Target: a DUF7716 domain-containing protein from Bacillota.

Target sequence: MEKLMVLRDILNNIEQFEWSDDLFLPEDETWSLDTKGAVLPDDIDDMENDSDEIPKFAKEHNLKYVLGIDSVRGIISNISDQKASCTDNDLFEAFLYYYDNDAFLVIE

Starting minibinder: GPKREYLRYKFKDKDGNLIKLDFAFLKDGELVRIKVIIFKKGSPEPPPTVIFPNGKELLEELEEYLPKKMVDLLKNKTDKEIKEAKR

The predicted pose of the binder on its target:
Amino acid sequence: MEKLMVLRDILNNIEQFEWSDDLFLPEDETWSLDTKGAVLPDDIDDMENDSDEIPKFAKEHNLKYVLGIDSVRGIISNISDQKASCTDNDLFEAFLYYYDNDAFLVIE
Amino acid sequence: GPKREYLRYKFKDKDGNLIKLDFAFLKDGELVRIKVIIFKKGSPEPPPTVIFPNGKELLEELEEYLPKKMVDLLKNKTDKEIKEAKR
Repeated sequence: MEKLMVLRDILNNIEQFEWSDDLFLPEDETWSLDTKGAVLPDDIDDMENDSDEIPKFAKEHNLKYVLGIDSVRGIISNISDQKASCTDNDLFEAFLYYYDNDAFLVIE
Repeated sequence: GPKREYLRYKFKDKDGNLIKLDFAFLKDGELVRIKVIIFKKGSPEPPPTVIFPNGKELLEELEEYLPKKMVDLLKNKTDKEIKEAKR
């Protein structure tokens, strides 16, 4: 079930992923809503070798860990509480802000 | 880019719950928080999360409960910070 997905679709369908999944995006590019990344399960058997080991699928596609799905769900819930009917860009801006600042975006 | 650096450690407890430890450091290596996230097996609910904003005191308390490999990694990062600071 591992596959590349467009970030727009990941953000708009966040509730279909497991809380413990991790988001991975390309390491060497500026991200956009059209960026292809992956949501990957946490395979504990692989992690017994190294606490920071990157999943094979992520290595094969030059992806890096970005955030846990638990955090992304929190980001989307937070921005949705501040603005009714969030657009794709609203979600992306909130996501990038959190990634850069380790804090939720506040709309005033 | 991100303002902090992160180290993650993951393990399963005896009941099959996935425990994630997320350590956040400033760029100079100072540990500024420890986040503990508990993903209960089979639960659809948001995972319980506890955040410790004074990570140094918690780390001292946690060392007896953490795997030796994890303790060694955390101590090694601290030693690098001291050596790089130049006196």

All structures and binding outcomes here were predicted by computer, and none was measured.

## Candidate 1: K69N

K69N, in the binder's second helix, was predicted to be harmless. The lysine only grazed target S51 and the asparagine made no lasting contact, so little seemed to be at stake. The starting sequence remained the working design.

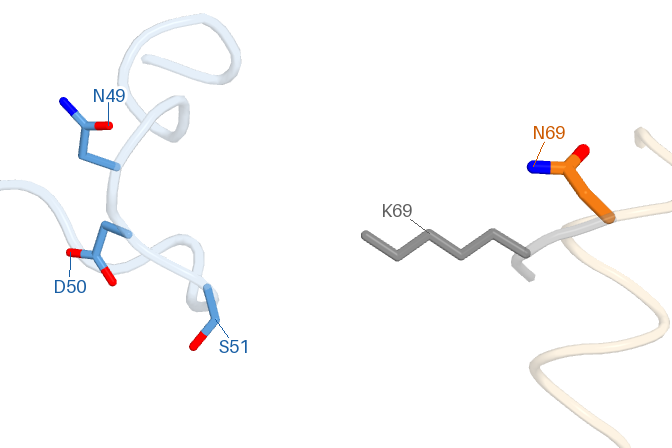
K69N near target N49, D50 and S51, with the old side chain in gray, the new one in orange and target residues in blue. Only one of the repeated predictions is pictured each time, with dashes for its possible hydrogen bonds; only those that persist from model to model count as bonds in the text.

## Candidate 2: K69H

At the same position, K69H was predicted to leave binding about the same. The histidine lay against target D50 and hydrogen-bonded to it, but the added contact brought no evident benefit, and lysine stayed.

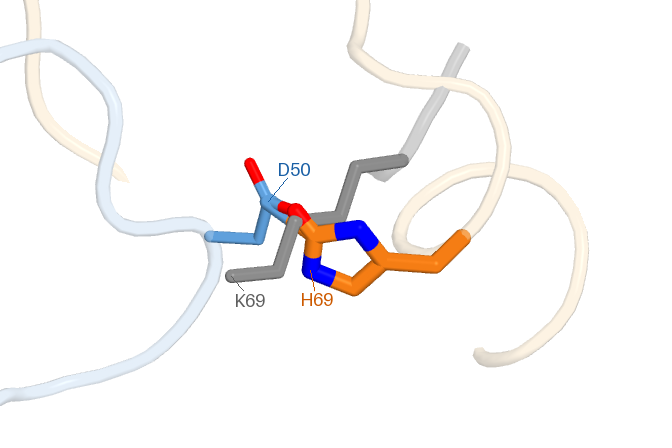
K69H beside target D50, with the old binder laid onto the new pose.

## Candidate 3: Y6M

Y6M, in the first strand, made no appreciable difference to predicted binding and was not kept. The tyrosine had rested on target D102, whereas methionine found no steady partner, suggesting that this ring contact contributed little.

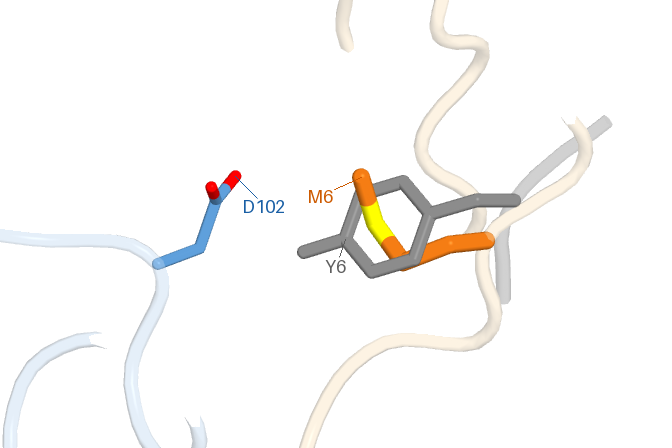
Y6M beside target D102.

## Candidate 4: F39R

With F39R in the third strand, the binder was predicted to bind far more weakly. The phenylalanine had packed against target W19, S20 and D70, and the arginine variant could not be placed reliably on the target. A flexible, charged side chain was probably a poor replacement for an aromatic ring beside tryptophan, even with an aspartate nearby.

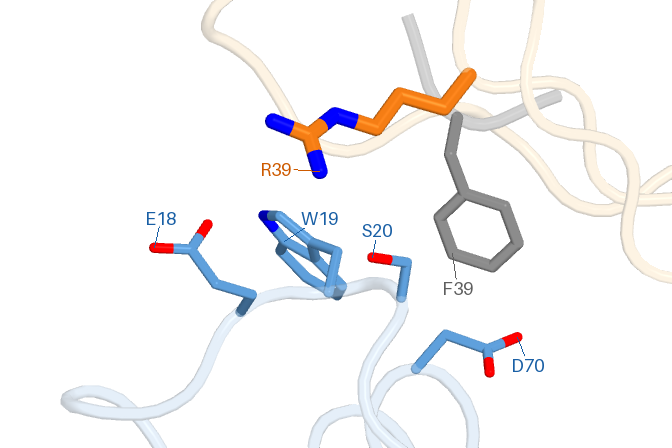
F39R laid onto the earlier design's pose, with target E18, W19, S20 and D70.

## Candidate 5: I37W

I37W, on the same strand, was predicted to diminish binding. Isoleucine had only brushed target D70, while tryptophan packed against it and formed a hydrogen bond. The binder shifted, however: its F39 left D70, and its K3 lost a backbone hydrogen bond to target D100. Binder Y6 moved from target D102 to Y99, and binder K35 gained a salt bridge to D102. The bulky ring apparently disturbed more than these new contacts repaid.

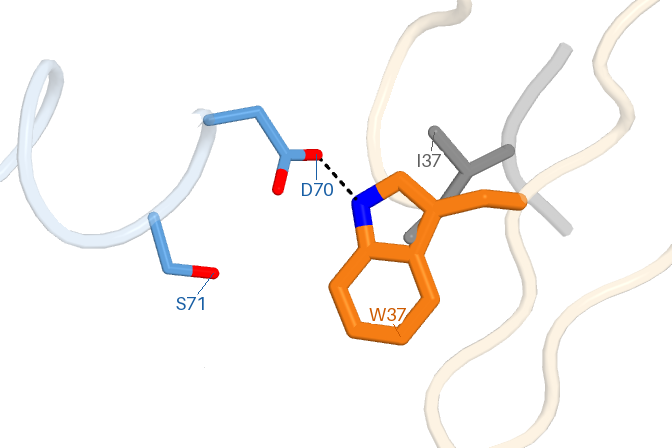
I37W with target D70 and S71.

## Candidate 6: K3Y

The candidate carrying K3Y, in the N-terminal loop, was predicted to bind worse. Lysine had made a backbone hydrogen bond with target D100 and had both touched and hydrogen-bonded to N101. Tyrosine held none of these contacts, the binder moved, and its P2 came off target Y99. The lysine probably helped hold this end of the chain in place.

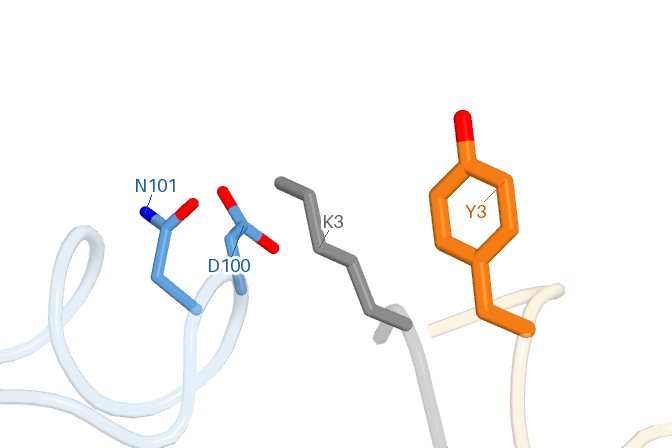
K3Y with target D100 and N101.

## Candidate 7: D22E

D22E, in the binder's second strand, was predicted to boost binding and entered the working design. The aspartate had no stable target contact. The longer glutamate came near the like charge of target D102, and binder R8 lost its salt bridge to the target's own D22. Both changes would ordinarily be unfavorable, so the contacts did not explain the gain.

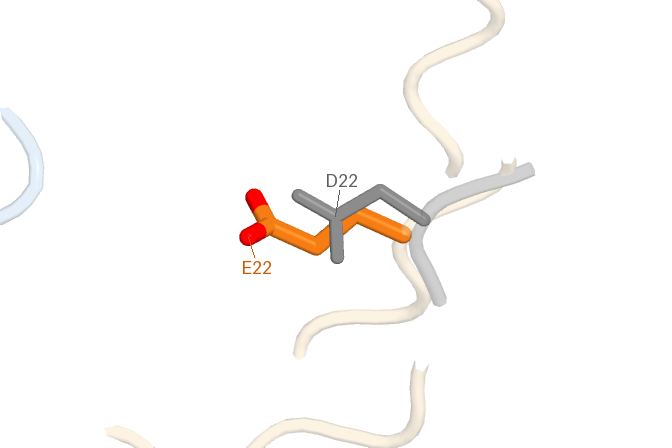
Binder substitution D22E, with no target residue close enough to be drawn.

## Candidate 8: A85L

A85L, in the third helix, was predicted to be neutral and was not carried forward. Neither side chain engaged the target, and a new contact between binder K10 and target I44 made no apparent difference.

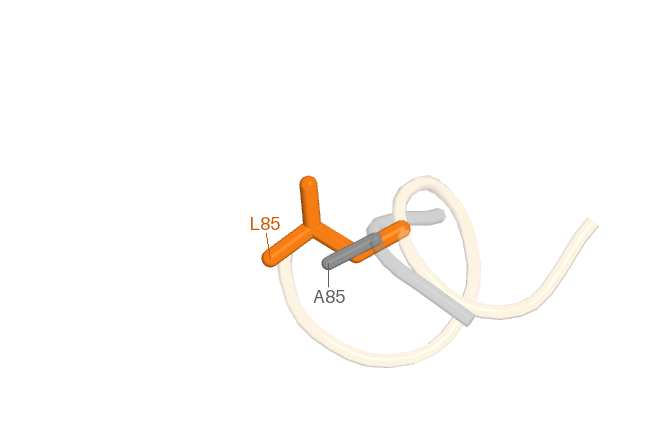
A85L, with no target residue close enough to be drawn.

## Candidate 9: R8P

With R8P in the first strand, the binder was predicted to bind more tightly. The arginine had already lost its salt bridge, and proline preserved the packing against target Y65. Nearby, binder Y6 gained contacts with target Y65 and L67. Binder R4 traded its salt bridge to target D102 for packing on N101, while binder K3 lost its N101 packing and its backbone bond to target D100.

Proline often disrupts strands, but here its compact ring may have let the neighboring tyrosine settle onto a hydrophobic patch. R8P joined D22E in the working design.

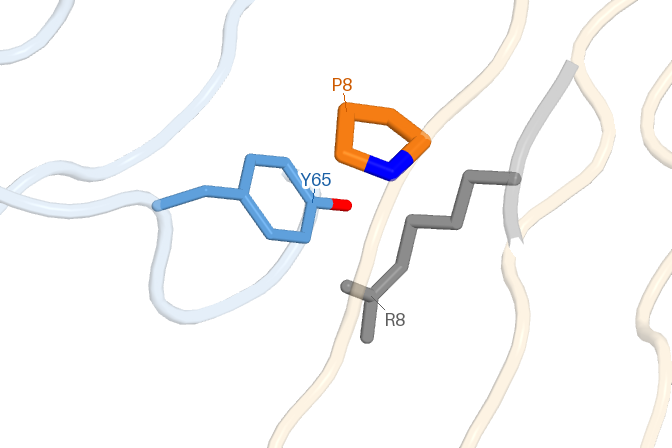
R8P beside target Y65.

## Candidate 10: I37A

Trimming the third strand with I37A was predicted to be harmless. Alanine, like isoleucine, only skimmed target D70. Binder Y9, F11 and R33 gained packing with target D52, D50 and D102, respectively, without a net benefit. The position seemed to tolerate a smaller side chain better than a much larger one, and isoleucine was retained.

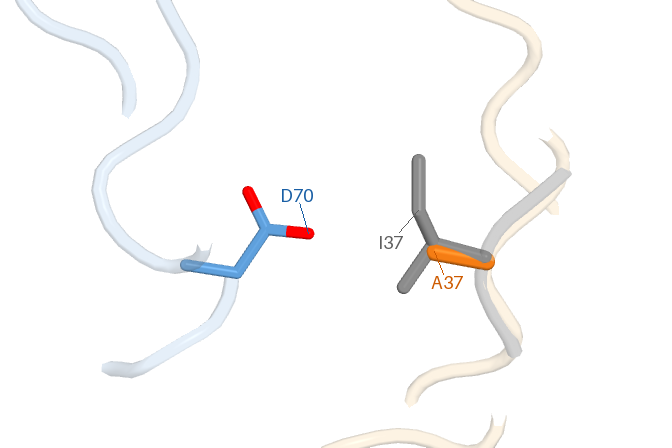
I37A beside target D70.

## Candidate 11: R4E

R4E, a charge reversal in the first strand, was predicted to be harmful. Arginine had lain against target D100 and N101, but glutamate made only glancing contact with Y99. Binder E22 also lost a hydrogen bond it had by then formed to the backbone of target G68. Repulsion from the target's acidic D100 and D102 was a plausible cause.

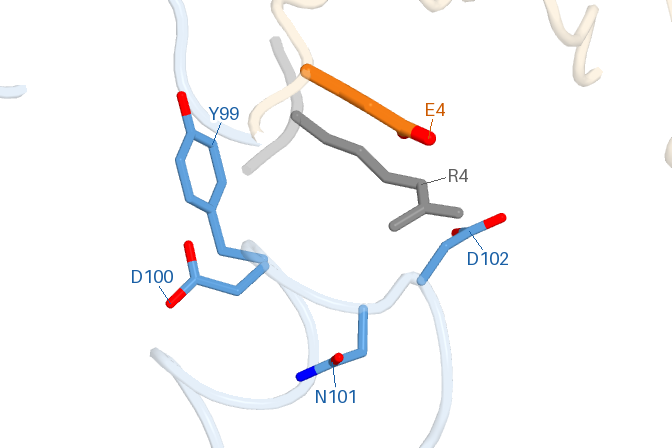
R4E with target Y99, D100, N101 and D102.

## Candidate 12: P46A

P46A, in the loop after the third strand, was predicted to be helpful and was added to the working design. Alanine gave up most of the proline's contact with target W19, and binder P44 lost its backbone hydrogen bond to that residue. In exchange, binder P48 packed against W19 and binder I37 against target D70. A less rigid loop may have fitted around the tryptophan more comfortably.

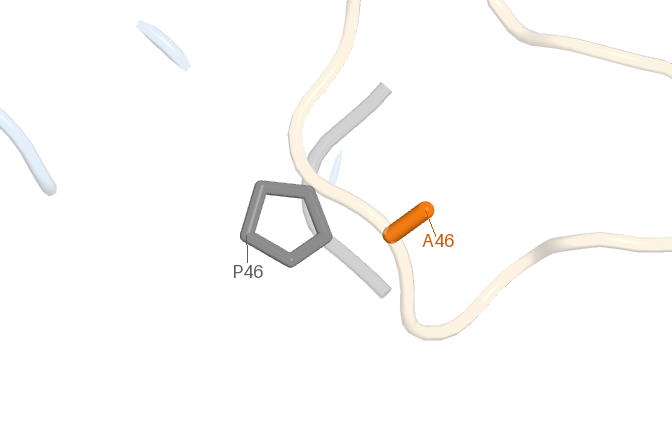
P46A, with the old binder laid onto the new pose and no target residue close enough to be drawn.

## Candidate 13: P8E

Back in the first strand, P8E was predicted to diminish binding. Glutamate still packed against target Y65, but it brought a negative charge close to target D22, and binder E22 lost its bond to the target's G68 backbone. Charge repulsion, perhaps with the loss of proline's rigidity, likely outweighed a new contact between binder Y9 and target S51.

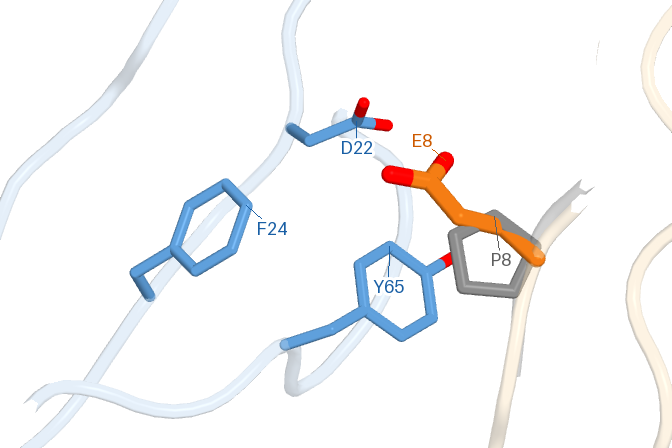
P8E with target D22, F24 and Y65.

## Candidate 14: E22W

The E22W candidate, altered in the second strand, was predicted to bind far worse. Glutamate had packed against target Y65 and hydrogen-bonded to both Y65 and the G68 backbone. With tryptophan, no trustworthy arrangement of the complex emerged. The large ring probably could neither fit this site nor reproduce the carboxylate's hydrogen bonds.

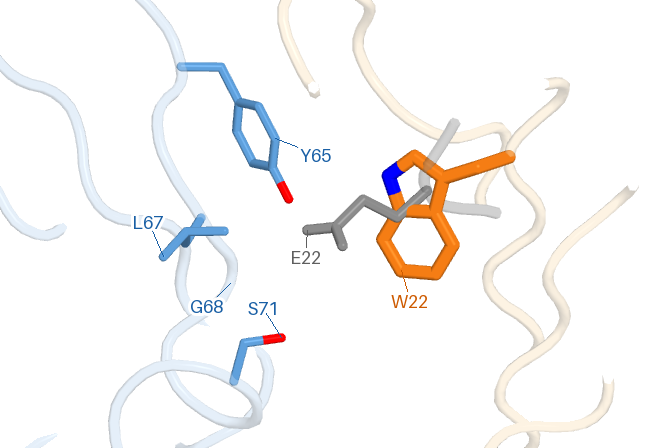
E22W with target Y65, L67, G68 and S71.

## Candidate 15: Y6R

Y6R, in the first strand, left predicted binding essentially unchanged and was not adopted. Arginine preserved the tyrosine's packing on target Y65, L67 and Y99 and its bond to the Y99 backbone. It lost the bonds to the Y98 and D102 backbones but formed a salt bridge with D102. Elsewhere, new contacts from binder R4 and R33 may have offset the loss of binder K12's salt bridge to target D45 and binder E22's bond to target G68.

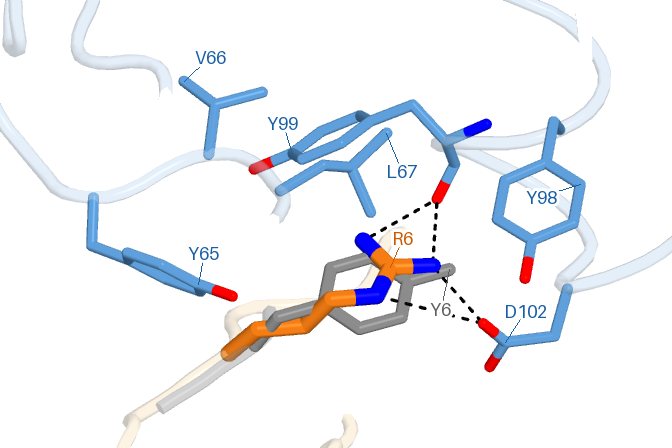
Y6R with target Y65, V66, L67, Y98, Y99 and D102.

## Candidate 16: K12H

K12H, farther along the first strand, was predicted to diminish binding sharply. Lysine had rested on target I44 while forming a salt bridge with D45. Histidine instead bonded to the target's I44 backbone and D50 and leaned on M47. The binder shifted, gaining some contacts but pulling its R4 off target N101 and its Y6 off Y65 and L67. The shorter, mostly neutral histidine probably could not replace lysine as an anchor.

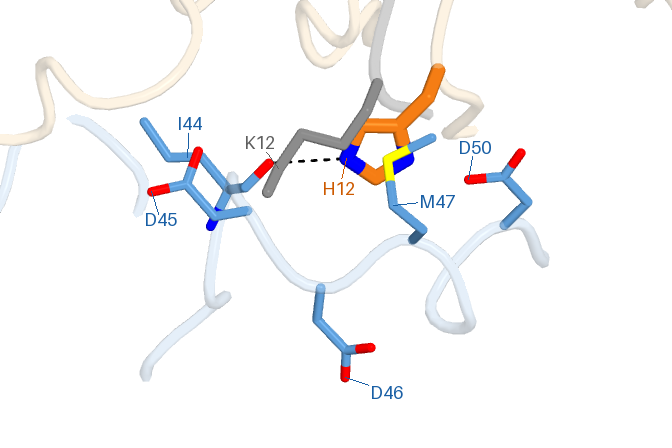
K12H with target I44, D45, D46, M47 and D50.

## Candidate 17: K86L

With K86L in the third helix, the binder was predicted to bind better, and it became the working design. Lysine had made no persistent target contact, and leucine only just reached target D52. The benefit may have been indirect, since binder Y9 now packed against target D50 and D52 and hydrogen-bonded to D50.

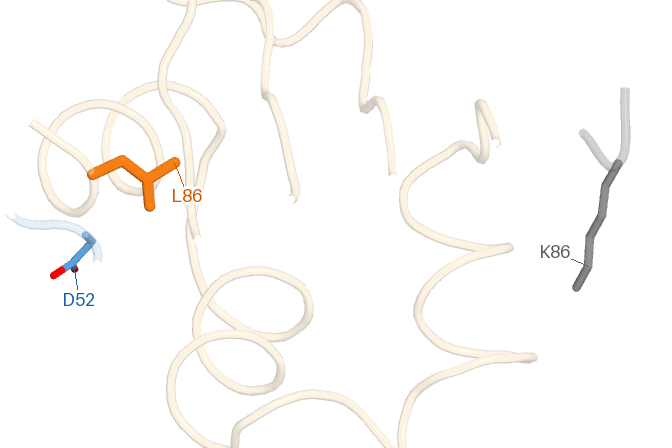
K86L near target D52, with the old binder laid onto the new pose.

## Candidate 18: K10R

The conservative first-strand substitution K10R was predicted to be harmless. Arginine kept lysine's salt bridge to target D22, its packing on D42 and its backbone hydrogen bond with S51. An extra bond to the target's S20 backbone brought no clear advantage, so lysine stayed.

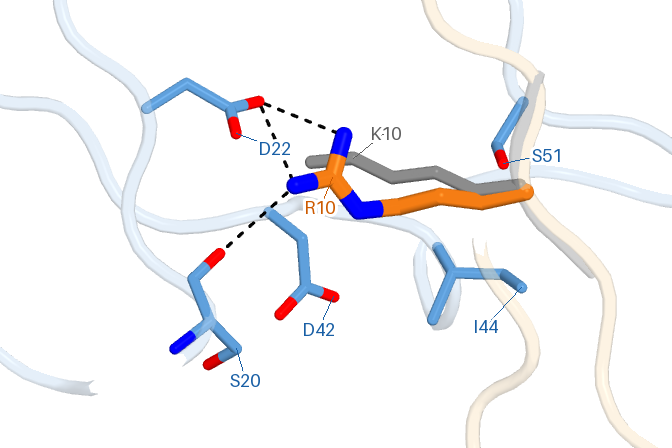
K10R with target S20, D22, D42, I44 and S51.

## The final design and what the target favored

Candidate 17 was the best overall. It carried R8P, D22E, P46A and K86L and was predicted to bind far better than the start, with a confidently modelled interface.

Final sequence: GPKREYLPYKFKDKDGNLIKLEFAFLKDGELVRIKVIIFKKGSPEAPPTVIFPNGKELLEELEEYLPKKMVDLLKNKTDKEIKEALR

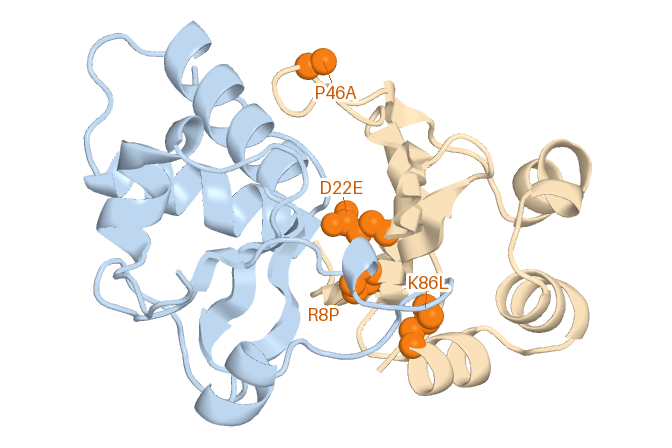
The final complex, with the target in pale blue, the binder in pale orange and the side chains that differ from the start as orange spheres.

The predictions favored long, positive side chains facing this acidic target. Binder K3 paired with target D100, K12 with D45, and K10 and K20 with D22, while binder R4 lay along target D100 to D102. Arginine served as well as lysine at position 10. Binder R33, K35 and K69 added salt bridges to target D102, D70 and D52, though those bridges were not tested directly.

Two aromatic sites on the target appeared to carry the packing. At target W19, the predictions favored binder F39 and a proline-rich loop with alanine at 46. Around target Y65 and L67, they favored a compact proline at binder position 8, a hydrogen-bonding glutamate at 22, and tyrosine or arginine at 6, although methionine was tolerated there before those contacts formed. At the edge of the interface, leucine was preferred to lysine at binder position 86.

The predictions disfavored glutamate at binder positions 4 and 8 and bulky aromatic rings at 3 and 37. The substitutions most worth avoiding, with the largest predicted losses, were F39R, E22W and K12H.